# Editing a minibinder against a Nocardia GAF domain-containing protein

The target is a GAF domain-containing protein from Nocardia.

Target sequence: MGIDYSIPCRRLLTEVAASRVTVRLVDESGFPELVTEQCAAGVPSMRTASRINPADFPTYRHLVETGELLVQSDTRTDPIRPPRSLIDELRVYAQILAPIRHRGEVVGTLSVHFQDHPRQFSDADVAAVRGCRDHIESTLAR

Starting binder: SRRRRFQNRLIDMLARNRERLLRMAPPGSPAGRRIEEGLARAERYREARARGLATEAEAESILEVFGFLFI

All structures and outcomes here come from computation, and none has been measured in an experiment.

## R9E

Is predicted binding worse or better with R9E?

Result: Neither; the starting design remains the incumbent, the best so far. Reversing this charge on binder helix 1 removes a salt bridge to target E105, and binder R3 loses its bridge to target E65. Neither pairing seems essential here.

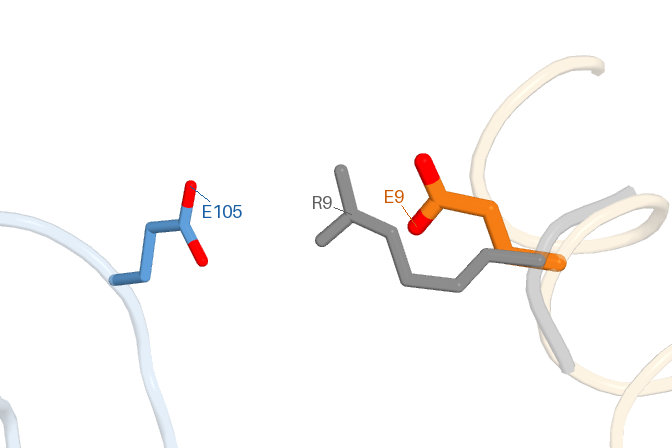
R9E beside target E105, with the old side chain gray, the new one orange and the target blue. The close-ups each come from a single predicted structure, whose polar contacts are dashed; the text follows the consensus of the predictions, so the two can differ.

## E60D

Is the E60D mutant expected to keep, gain or lose binding?

Result: Likely to keep it; the incumbent stays. The shorter aspartate on binder helix 3 gives up packing and a salt bridge with target R61. Binder F6 now meets R61, which may compensate.

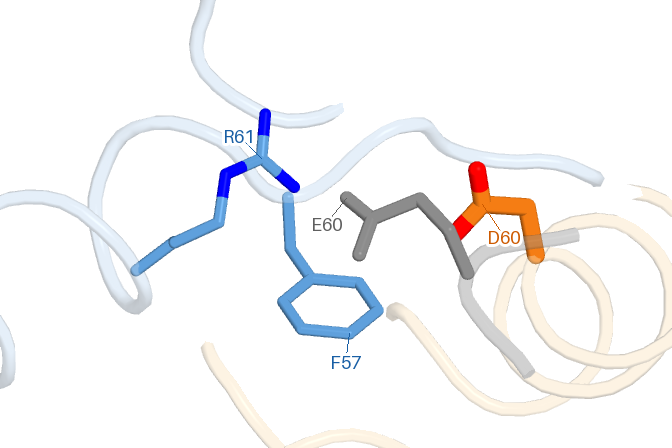
E60D with target F57 and R61.

## R20N

Is R20N predicted to bind at least as well as the incumbent?

Result: No, it falls short. R20, on binder helix 1, bridges target D27 and E33 and rests against target F31. Short, neutral asparagine probably cannot serve that acidic pair, though the mutant's modelled position is too uncertain to tell.

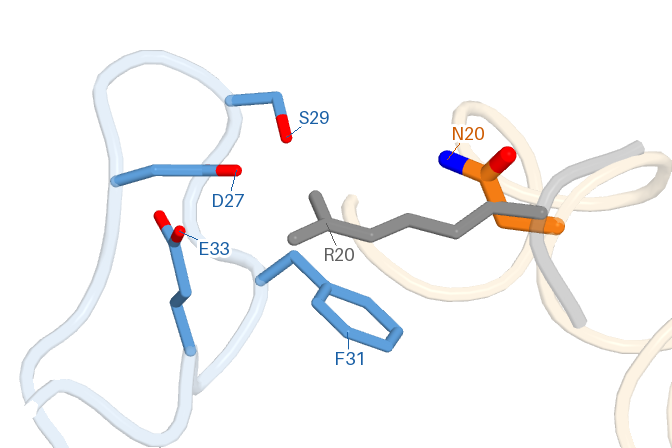
R20N with target D27, S29, F31 and E33.

## Q7Y

What verdict does Q7Y earn?

Result: Favourable; predicted binding rises sharply, and this mutant becomes the incumbent. Q7, on binder helix 1, has no lasting contact with the target. Tyrosine lies against target F57 and R61 and hydrogen-bonds to R61, which binder F6 now also touches. A ring with a polar tip appears to suit this mixed aromatic and charged patch.

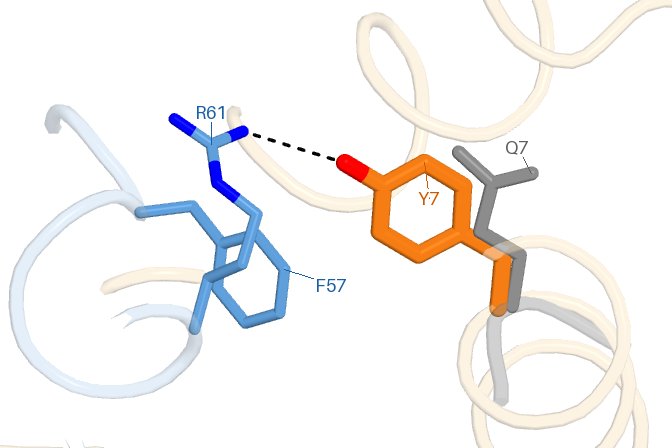
Q7Y with target F57 and R61.

## F68V

Does F68V make modelled binding worse or better?

Result: Worse, so it is dropped. Valine on binder helix 3 still touches target I52, as phenylalanine does, but binder A31 loses contact with I52. The smaller side chain may loosen this hydrophobic cluster.

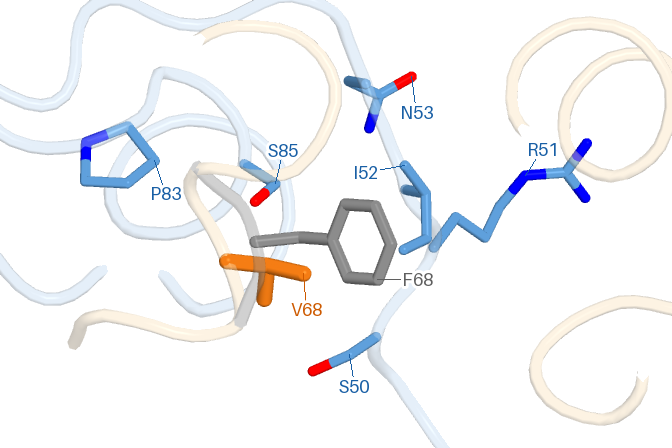
F68V with target residues including R51, I52 and N53.

## L69F

Should we expect L69F to keep, gain or lose binding?

Result: Likely to lose it, so leucine stays. This residue on binder helix 3 switches from target F31 to target I52, while binder A31 loses I52. The bulkier ring seems to abandon one hydrophobic patch and crowd another.

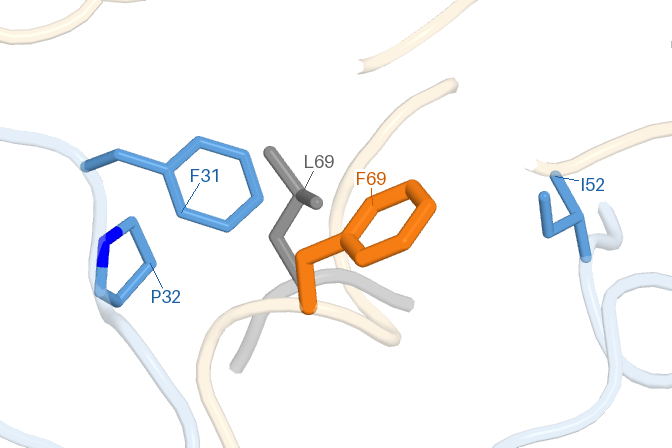
L69F with target F31, P32 and I52.

## L10F

With the incumbent as the bar, does L10F clear it?

Result: No, its predicted binding is weaker. L10, on binder helix 1, sits against target F57, whereas phenylalanine finds no stable partner. Binder F6, Y7 and M13 also lose contact with target R61, F57 and P32, respectively, suggesting that the ring disturbs the helix's fit.

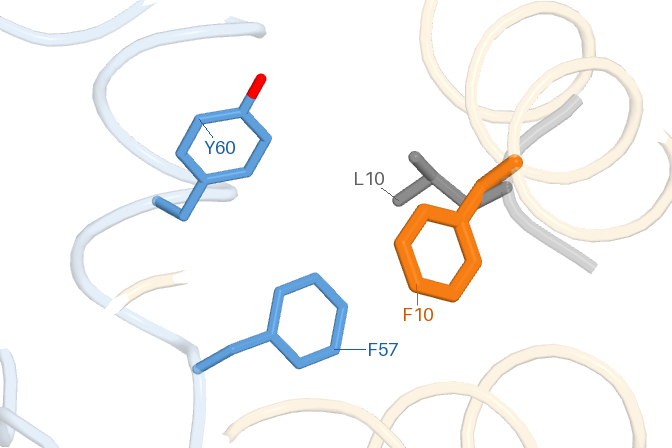
L10F with target F57 and Y60.

## L21M

What is the verdict on L21M?

Result: Neutral; computed binding is flat, and leucine stays. Both side chains reach target F31 from binder helix 1, as might be expected of similarly sized hydrophobic residues. Binder M13 loses contact with target P32 at no evident cost.

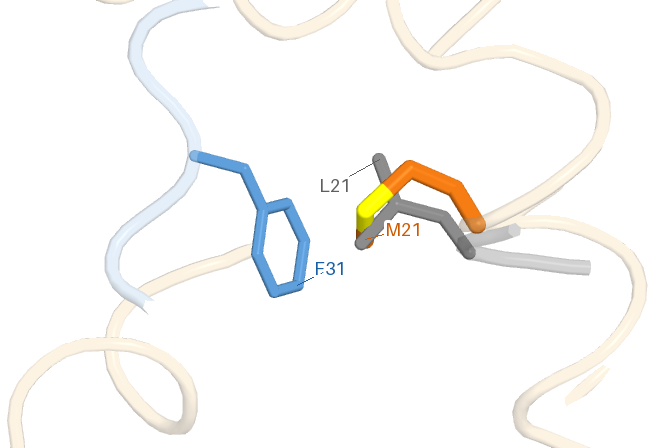
L21M with target F31.

## M24Y

Is binding predicted to be worse or better with M24Y?

Result: Neither, and the edit is not kept. M24, on binder helix 1, only grazes target F31 and I52, while tyrosine settles against both. The contacts do not explain why fuller packing brings no gain.

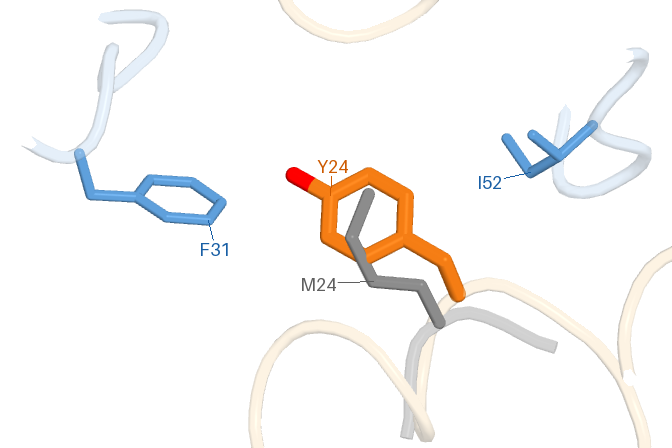
M24Y with target F31 and I52.

## M13S

Is M13S expected to keep, gain or lose binding?

Result: Likely to lose a great deal, so methionine stays. M13, on binder helix 1, covers target G30, F31 and P32. Serine reaches only G30, adding a hydrogen bond to its backbone. Target R61 also loses its contact with binder F6 and its hydrogen bond with binder Y7. A small polar group apparently cannot replace the broad nonpolar cover.

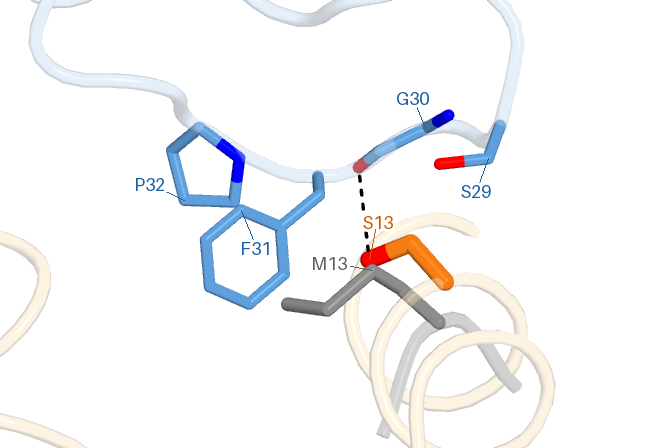
M13S with target S29, G30, F31 and P32.

## E64F

Does the E64F mutant at least match the incumbent?

Result: Yes, it surpasses it in predicted binding and takes its place. E64, on binder helix 3, makes a backbone hydrogen bond with target A55 but puts negative charge near target D56. Phenylalanine spreads along the target loop from A55 through D56 and F57 to P58. Both the packing and the relief of repulsion may help.

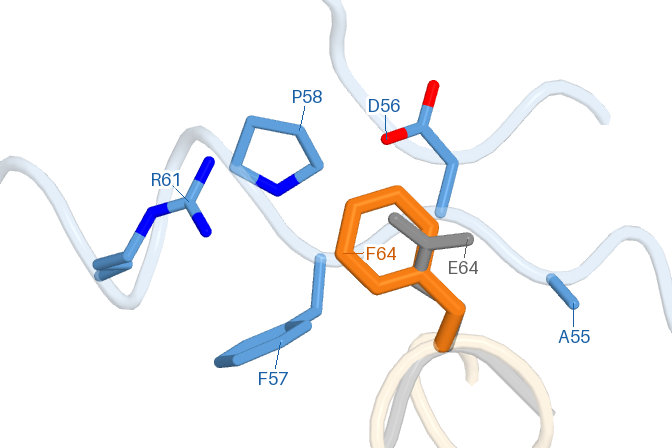
E64F with target A55, D56, F57, P58 and R61.

## R3K

How should R3K be judged?

Result: Unfavourable; predicted binding goes down, and arginine stays. R3, on binder helix 1, forms a salt bridge with target E65 despite lying near the positive target R61. Lysine keeps the charge but hardly reaches E65. Arginine's reach may matter, although earlier mutants lose this bridge without penalty, so the explanation is incomplete.

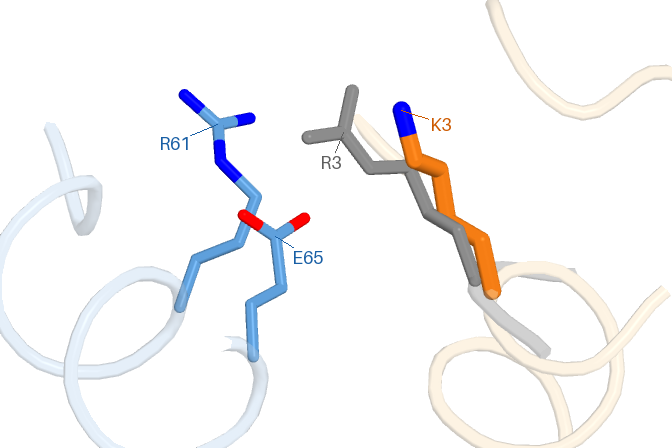
R3K with target R61 and E65.

## F6L

Is computed binding worse or better with F6L?

Result: Neither; the incumbent stands. F6, on binder helix 1, touches target F57, Y60, R61 and V64. Leucine retains only R61 and V64, suggesting that a smaller hydrophobic side chain suffices.

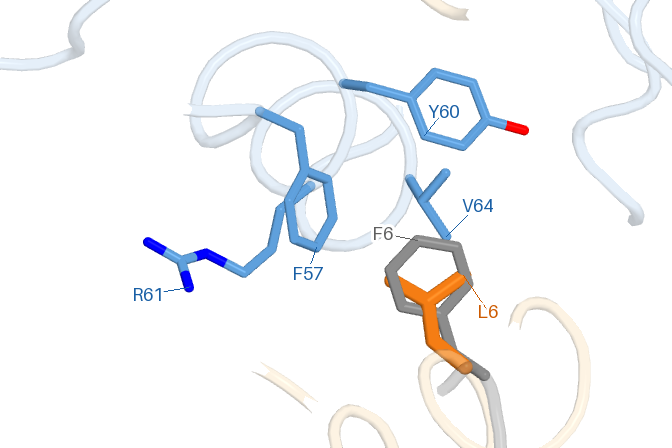
F6L with target F57, Y60, R61 and V64.

## R49V

Would R49V be expected to keep, gain or lose binding?

Result: Likely to gain a great deal, making it the new incumbent. Neither residue at this position on binder helix 2 steadily touches the target. Elsewhere, binder F64 gains target P54, binder Y7 loses target F57, and binder E60 loses its bridge to target R61. These shifts do not explain so large a gain, which may arise indirectly through the binder's fold.

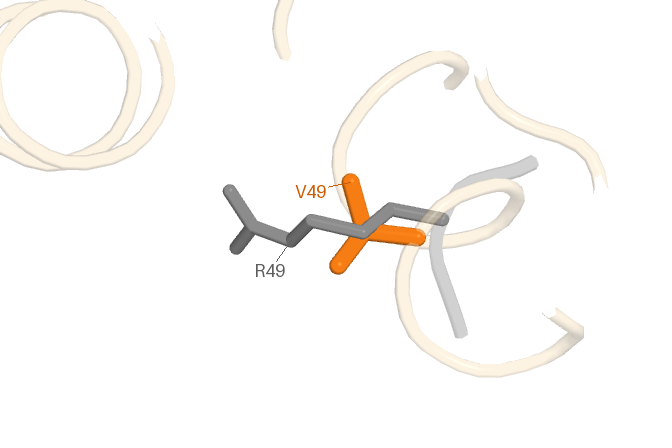
R49V, with no target residue near enough to draw.

## F64E

Does the reversion F64E hold up against the incumbent?

Result: No, its predicted binding falls far short. On binder helix 3, both residues touch target A55 and D56 and make the backbone hydrogen bond to A55. Glutamate trades target P54 for F57 and again brings like charge near D56, while binder E60 regains its bridge to target R61. As with E64F, the inference is that this loop prefers an uncharged ring to an acid.

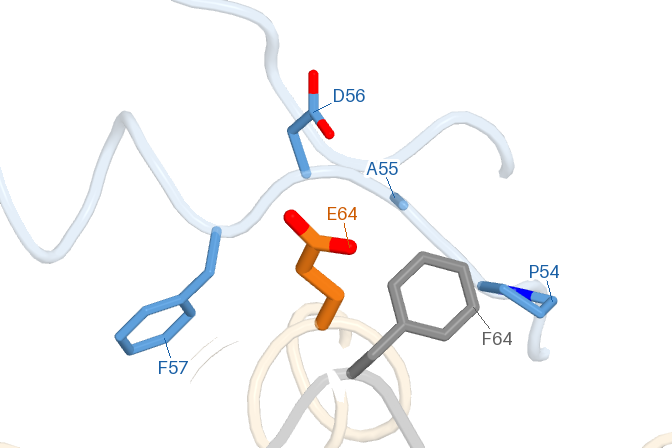
F64E with target P54, A55, D56 and F57.

## F68W

What verdict goes to F68W?

Result: Neutral; modelled binding is level, and phenylalanine stays. Tryptophan on binder helix 3 keeps the contact with target I52, hydrogen-bonds to its backbone and also reaches target R51. Taken with F68V, this suggests that a large ring is useful but further bulk adds little.

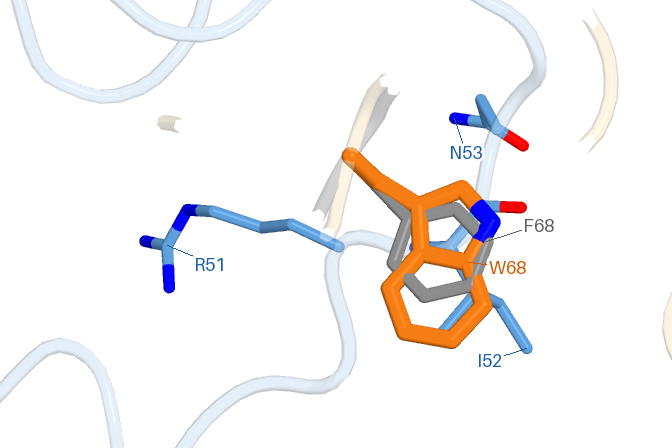
F68W with target R51, I52 and N53.

## V65T

Does V65T leave predicted binding worse or better?

Result: Much worse, so valine stays. V65, on binder helix 3, only brushes target P54. Threonine brushes target N53 and P54, and binder Y7 regains target F57. These contacts do not account for the loss; the hydroxyl may be poorly tolerated in the binder's own packing.

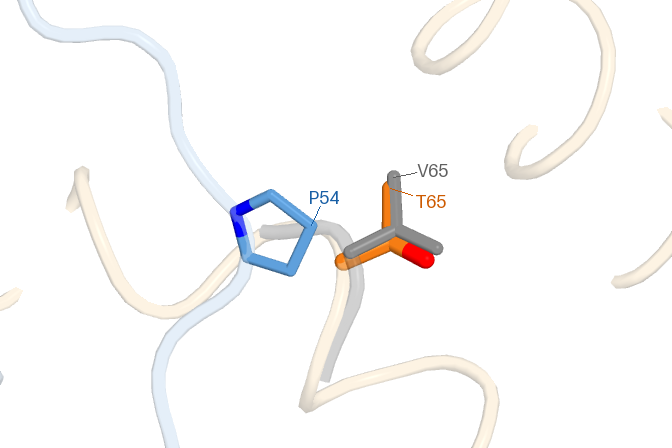
V65T with target P54.

## The final design and what the target wants

The best design overall carries Q7Y/R49V/E64F and is predicted to bind far better than the start, with a confidently modelled interface.

Final sequence: SRRRRFYNRLIDMLARNRERLLRMAPPGSPAGRRIEEGLARAERYREAVARGLATEAEAESILFVFGFLFI

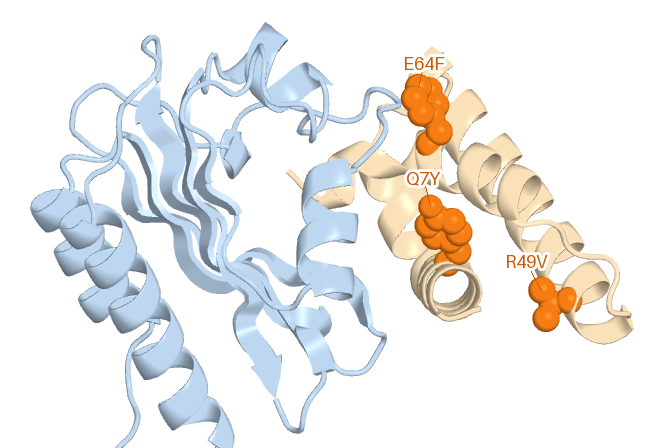
The final complex, with the target pale blue, the binder pale orange and side chains that differ from the start as orange spheres.

On binder helix 1, the predictions favour tyrosine at 7 against target R61, leucine at 10 against target F57, and methionine at 13 across target G30 to P32. They also favour arginine at 3 and 20, facing target E65 and the target D27 and E33 pair. Binder positions 6, 21 and 24 tolerate the hydrophobic or aromatic alternatives tried, and the salt bridges from 9 and from 60 on helix 3 appear dispensable.

On binder helix 3, they favour phenylalanine at 64 along target P54 to D56, a large aromatic at 68 against target I52, and leucine at 69 against target F31. Valine is preferred at 65, and at 49 on helix 2, despite little or no direct contact.

The predictions argue against an acid at binder position 64, small polar residues at 13, 20 or 65, lysine at 3, valine at 68, and phenylalanine in place of leucine at 10 or 69.